Interviewer: The target is archaeal elongation factor 1-beta: MGIAAVKIKIMPTSPEVDLERIEETAKELVESMGGKNCNFEEEPIAFGLKAIIAFFAWPEELELEDLEDSLNSIEDVSSIQVIDMRRALG

The starting nanobody, numbered sequentially along its chain: QVQLVESGGALVQPGGSLRLSCAASGFLGRIHLERWYRQAPGKEREWVAGMVSIIGKISYEDSVKGRFTISRDDARNTVYLQMNSLKPEDTAVYYCNVIGRRPYWGQGTQVTVSS

The two are predicted to dock like this:
């Protein structure tokens, strides 16, 4: 009841960007700021550009805005969008 | 260009105190996380203490709570780890880790607690 399942779409600045570096940095930020079990999938968009979809558990009592700001500041990230946020069981 | 330099490691007796420093230079942009890790011989590197810079949240690994204090001097761009009541099991190389636009690590400073 105090945990949300969150999905965040991370858009890189270009197809040439090192997605693994962004994923590793994002994982450190998510898990250090209160998230757990952070994992990633890559979603093709167009012309070689892929979005990174971050999945993690987040305590409901924590604001997500600080995490969003931190993720948006990662080198080679153009935008951040919370695309899903659901309460986990109950 | 980005540098993290730890200092303050030494040989001390059990019950002693040390203050570690991590001086940062060359950073561009916002710093998000400032953390201390340690690695004892033959063991994996483990997290010790951390500060989430943008919200000021400080946290500690259970075995060091009440003995270690993380702090920051903004004017000197330096993070500290005050270590009190040191025990032999605190013996390790201590590393500073900073997350800004990407992760950065210092070179480490040796702390040895031995009678």
């Amino acid at each position: 009841m105090g945990i949300a399942a969150v999905k965040i779409k991370i858009m890189p600045t270009s197809p040439e960007v090192d997605l693994e570096r962004i994923e590793e940095t994002a994982k450190e930020l998510v898990e250090s700021m209160g998230g757990k079990n952070c994992n990633f999938e890559e979603e093709p968009i167009a012309f070689g550009l892929k979005a990174i979809i971050a999945f993690f558990a987040w305590p409901e009592e924590l604001e997500l805005e600080d995490l969003e700001d931190s993720l948006n500041s990662i080198e080679d990230v153009s935008s951040i969008q919370v695309i899903d946020m659901r309460r986990a069981l109950g | 260009q980005v540098q993290l330099v730890e200092s303050g490691g030494a040989l001390v007796q059990p019950g002693g105190s040390l203050r570690l420093s991590c001086a940062a230079s060359g950073f561009l942009g916002r710093i998000h996380l400032e953390r201390w890790y340690r690695q004892a011989p033959g063991k994996e590197r483990e997290w010790v203490a951390g500060m989430v810079s943008i919200i000021g949240k400080i946290s500690y690994e259970d075995s060091v709570k009440g003995r270690f204090t993380i702090s920051r001097d903004d004017a000197r761009n330096t993070v500290y780890l005050q270590m009190n009541s040191l025990k032999p099991e605190d013996t390790a190389v201590y590393y500073c880790n900073v997350i800004g636009r990407r992760p950065y690590w210092g070179q480490g400073t040796q702390v040895t607690v031995s009678s």

Designer: All structures and binding effects described here are computed predictions, not measurements.

Interviewer: The first trial is R102I in the binder's CDR3. What does the arginine touch?

Designer: It forms a salt bridge with target E75 and sits near the like-charged R21. Predicted affinity falls with isoleucine, and no reliable pose emerges. Losing the bridge may cost more than relieving the repulsion gains.

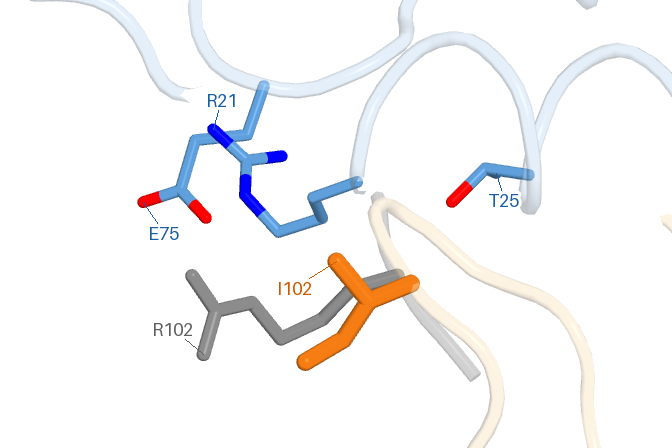
R102I beside target R21, T25 and E75, overlaid on the earlier pose, with the old side chain gray, the new one orange and target residues blue. The close-ups each come from a single predicted structure, whose polar contacts are dashed; the description keeps to bonds found in a majority of the models.

Interviewer: What about E34D in CDR1?

Designer: The glutamate has no consistent target contact, and predicted affinity is essentially unchanged. Aspartate makes none either, though binder I99 loses contact with target L29. The starting design stays.

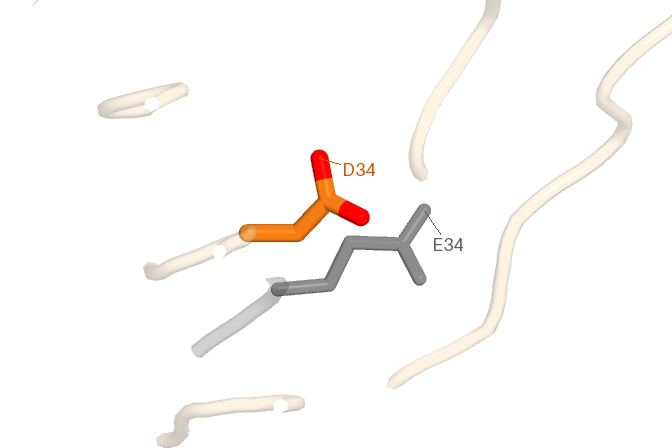
E34D, with no target residue close enough to show.

Interviewer: And L33Y, next door?

Designer: This leucine rests against L29 and S32 on a target helix. Tyrosine is predicted to destabilize the complex. Its binding mode is uncertain, but the ring may be too bulky.

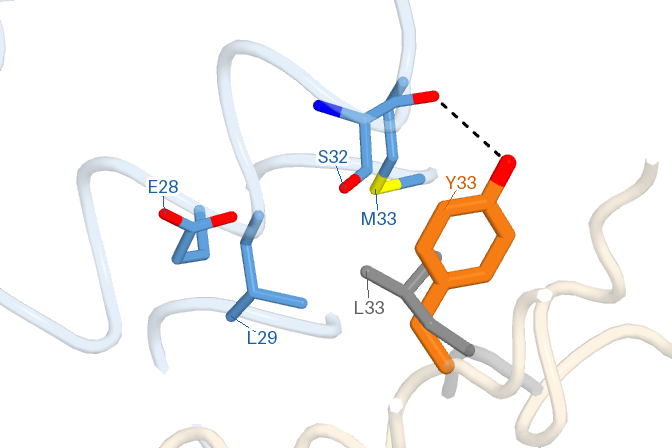
L33Y near target E28, L29, S32 and M33.

Interviewer: Does L33F behave differently?

Designer: Replacing the same leucine with phenylalanine is also a predicted loss, again without a dependable pose. Tyrosine's hydroxyl therefore seems unlikely to be the whole problem.

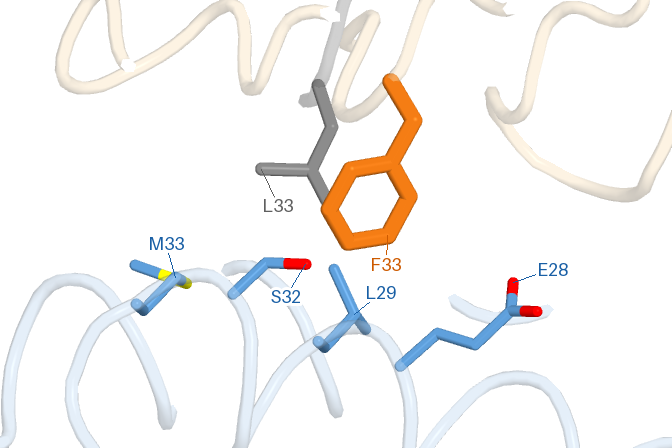
L33F near target E28, L29, S32 and M33.

Interviewer: What does L33E do?

Designer: It puts a charge where leucine meets target L29 and S32, and is expected to hurt. The pose is unresolved; a carboxylate probably suits neither the greasy L29 nor the nearby acidic E28.

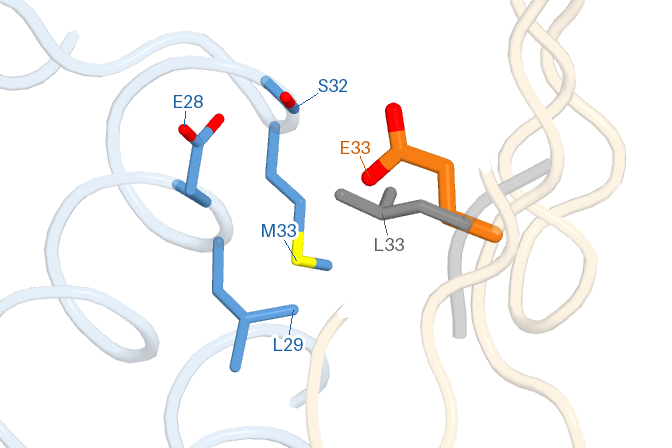
L33E overlaid on the earlier pose, near target E28, L29, S32 and M33.

Interviewer: How does H32Y fare in CDR1?

Designer: The histidine lies against target L29 and S70 and hydrogen-bonds to S70 and S73. Tyrosine brings a predicted gain, making this the best design so far. The pose shifts, with Y32 contacting target T25, L29 and I74 and hydrogen-bonding to the E75 backbone. Binder R30 gains a bond to the S73 backbone, I54 reaches S70, I99 moves from L29 to E28, and R101 lets go of E75. The larger ring plausibly covers more nonpolar surface while anchoring its hydroxyl, though the rearrangement may contribute too.

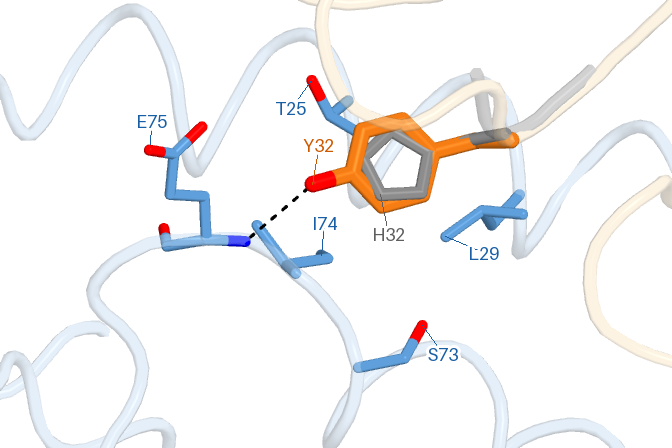
H32Y with the old binder overlaid on the new pose, among target T25, L29, S73, I74 and E75.

Interviewer: With Y32 carried forward, what does V52P do in CDR2?

Designer: The valine contacts target M33, and predicted affinity drops with proline, which only grazes target S32. The pose moves, taking binder Y32 off T25 and I74 and breaking R30's bond to S73. New contacts elsewhere apparently fail to compensate.

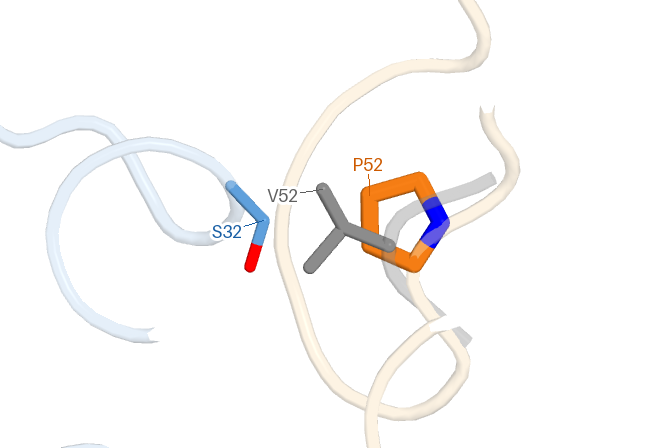
V52P with the old binder overlaid on the new pose, near target S32.

Interviewer: And I54Q in the same loop?

Designer: The isoleucine leans on target S70. Glutamine gives a large predicted loss and no trustworthy pose. A compact nonpolar group may fit this helix surface better than a flexible amide.

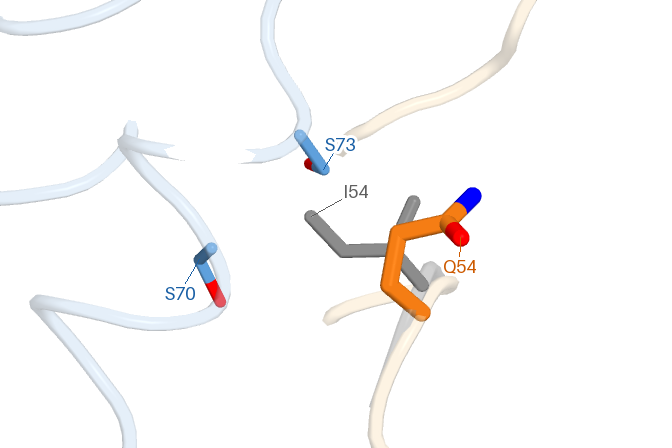
I54Q near target S70 and S73.

Interviewer: What about V52I?

Designer: It adds one carbon to the valine touching target M33, and is expected to hurt. Isoleucine keeps that contact, so the contacts don't explain the result; space may simply be tight.

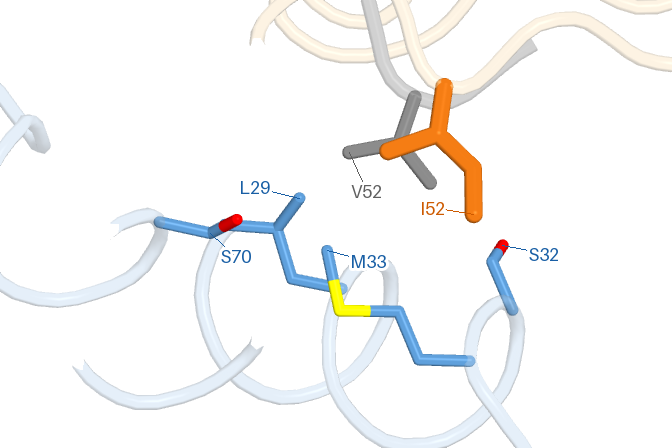
V52I among target L29, S32, M33 and S70.

Interviewer: And V52D?

Designer: Swapping that valine for aspartate is predicted to destabilize the complex severely. No convincing pose remains, perhaps because burying a charge against target M33 is costly.

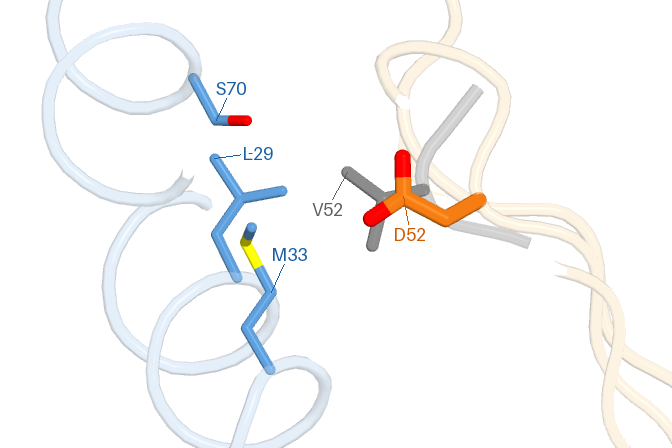
V52D near target L29, M33 and S70.

Interviewer: Back in CDR1, how does R30Y do?

Designer: The arginine hydrogen-bonds to the backbone of target S73. Predicted affinity falls sharply with tyrosine, and the binder's placement becomes uncertain. A rigid ring may be unable to reproduce that bond.

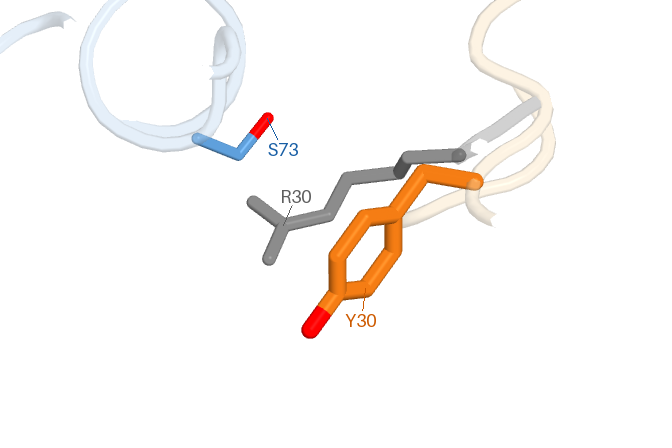
R30Y near target S73.

Interviewer: What happens with P103Y in CDR3?

Designer: The proline sits against target E24. The mutation is a large predicted loss, with no reliable pose to inspect. Tyrosine might crowd the helix, or the loop may depend on proline's stiffness.

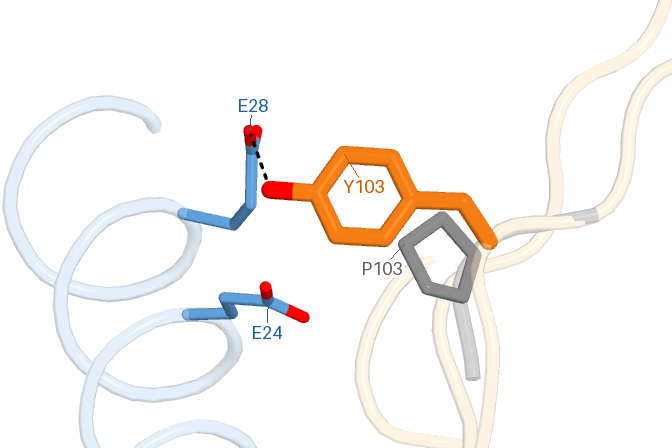
P103Y near target E24 and E28.

Interviewer: And R35I in CDR1?

Designer: This arginine makes a salt bridge with target E28 and a hydrogen bond to S32. Isoleucine is expected to hurt badly. The pose is undetermined, but its side chain can supply neither interaction, which probably explains the loss.

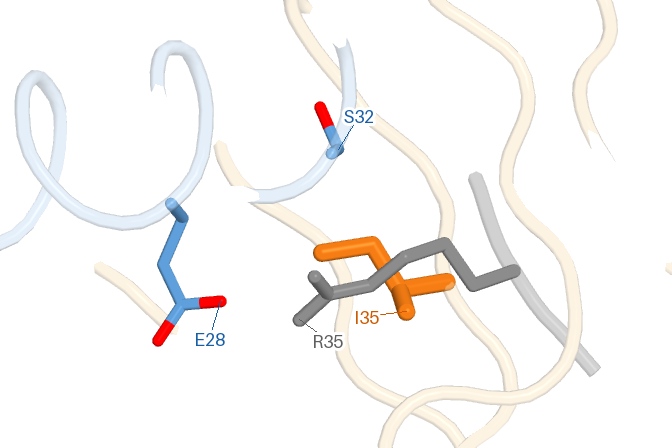
R35I near target E28 and S32.

Interviewer: What does S59L do in CDR2?

Designer: The serine has no lasting contact with the target. Leucine is predicted to stabilize the complex greatly, and this becomes the best design so far. It only brushes target S32 and M33. Elsewhere, binder R30 gains contact with E75, I55 with D69 and K57 with D66, while P103 leaves E24. Leucine's own contacts hardly explain so large an effect; it may help seat the surrounding loop.

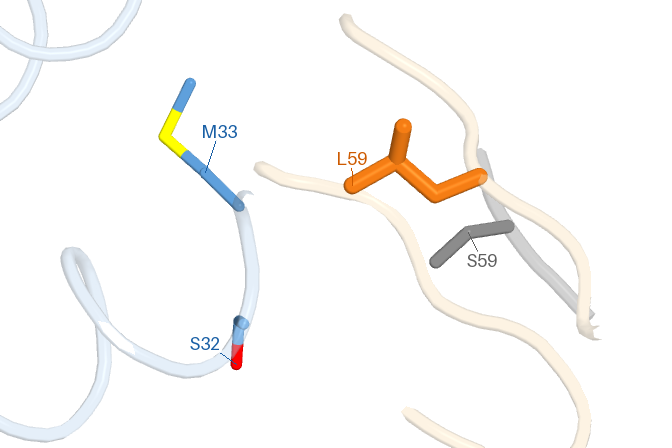
S59L near target S32 and M33.

Interviewer: With Y32 and L59 both in place, what about I54V?

Designer: The isoleucine now rests on target S70 and S73. Predicted affinity holds about level. Valine keeps both contacts, suggesting the extra carbon is dispensable, although binder R30 slips off E75. The best design so far keeps I54.

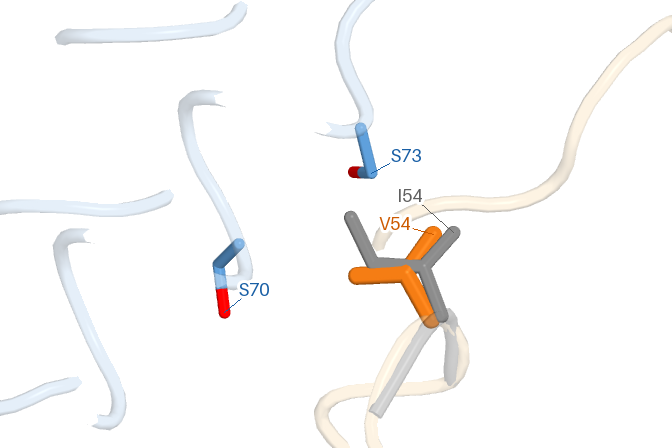
I54V near target S70 and S73.

Interviewer: How does L33M fare?

Designer: Here the leucine touches target E28, L29 and S32. Methionine brings a large predicted loss. It retains L29 and S32 but misses E28, while binder P103 regains E24. Together with the other substitutions here, this suggests that leucine's branched shape matters as well as its hydrophobicity.

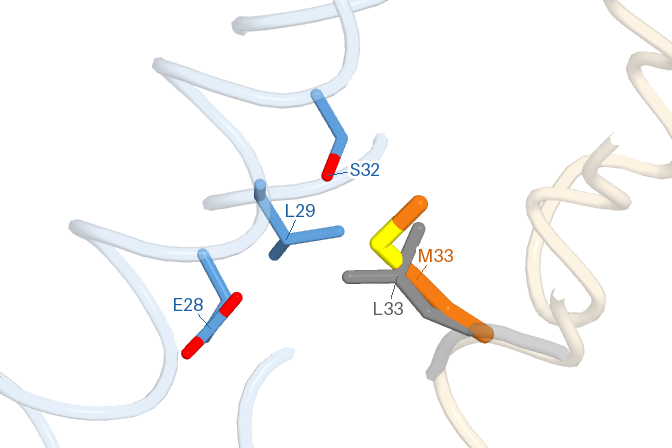
L33M near target E28, L29 and S32.

Interviewer: What about R30D?

Designer: The arginine bonds to the target's S73 backbone and lies against E75. Predicted affinity falls. Aspartate scarcely reaches S73, while binder R101 forms a salt bridge with E75 but also approaches the like-charged R21. As with tyrosine, losing arginine's long hydrogen-bond donor is a likely cause.

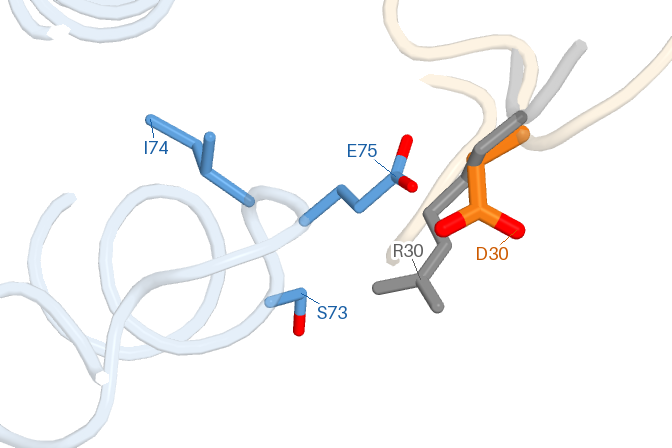
R30D near target S73, I74 and E75.

Interviewer: And V52D, now with L59 present?

Designer: The valine still contacts target M33, and aspartate is again expected to hurt severely. No credible pose forms, so the position seems to reject this charge in either background.

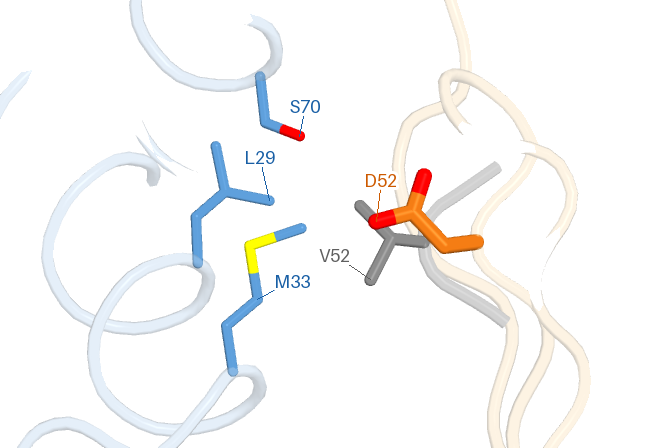
V52D in the L59 background, near target L29, M33 and S70.

Interviewer: Which design is best overall?

Designer: The one carrying H32Y and S59L, with a large predicted gain over the start and a confidently modelled interface: QVQLVESGGALVQPGGSLRLSCAASGFLGRIYLERWYRQAPGKEREWVAGMVSIIGKILYEDSVKGRFTISRDDARNTVYLQMNSLKPEDTAVYYCNVIGRRPYWGQGTQVTVSS

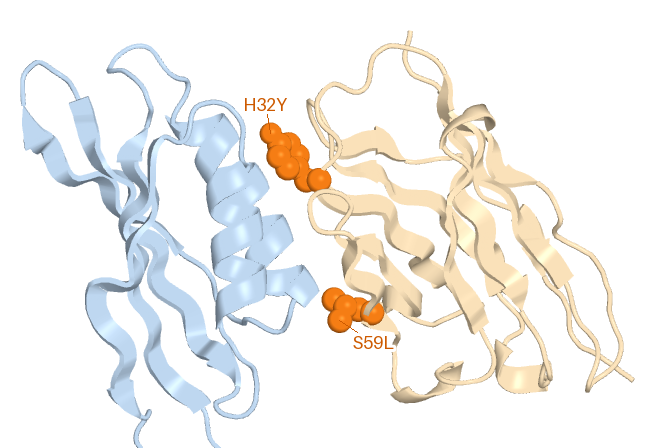
The final complex, with the target pale blue, the binder pale orange and the side chains changed from the start as orange spheres.

Interviewer: What does this target want from a binder?

Designer: The predictions favor closely fitted nonpolar side chains against its helices: leucine at binder position 33 on target E28, L29 and S32, valine at 52 on M33, and isoleucine or valine at 54 on S70 and S73. They favor tyrosine at 32, spanning target T25 and I74 and bonding to the E75 backbone, leucine at 59 on the interface's edge, and proline at 103.

Around these, they favor arginine at 35 for target E28 and S32, and at 30 for the S73 backbone. Binder K57 pairs with target D66, I55 covers D66, D69 and S70, and I99 meets E28, though those three positions are untested.

They disfavor acids at binder positions 30, 33 and 52, aromatic rings at 30, 33 and 103, glutamine at 54, and isoleucine in place of R35 or, in the starting pose, R102. Even the conservative L33M and V52I are predicted losses, so shape appears to count as much as hydrophobicity.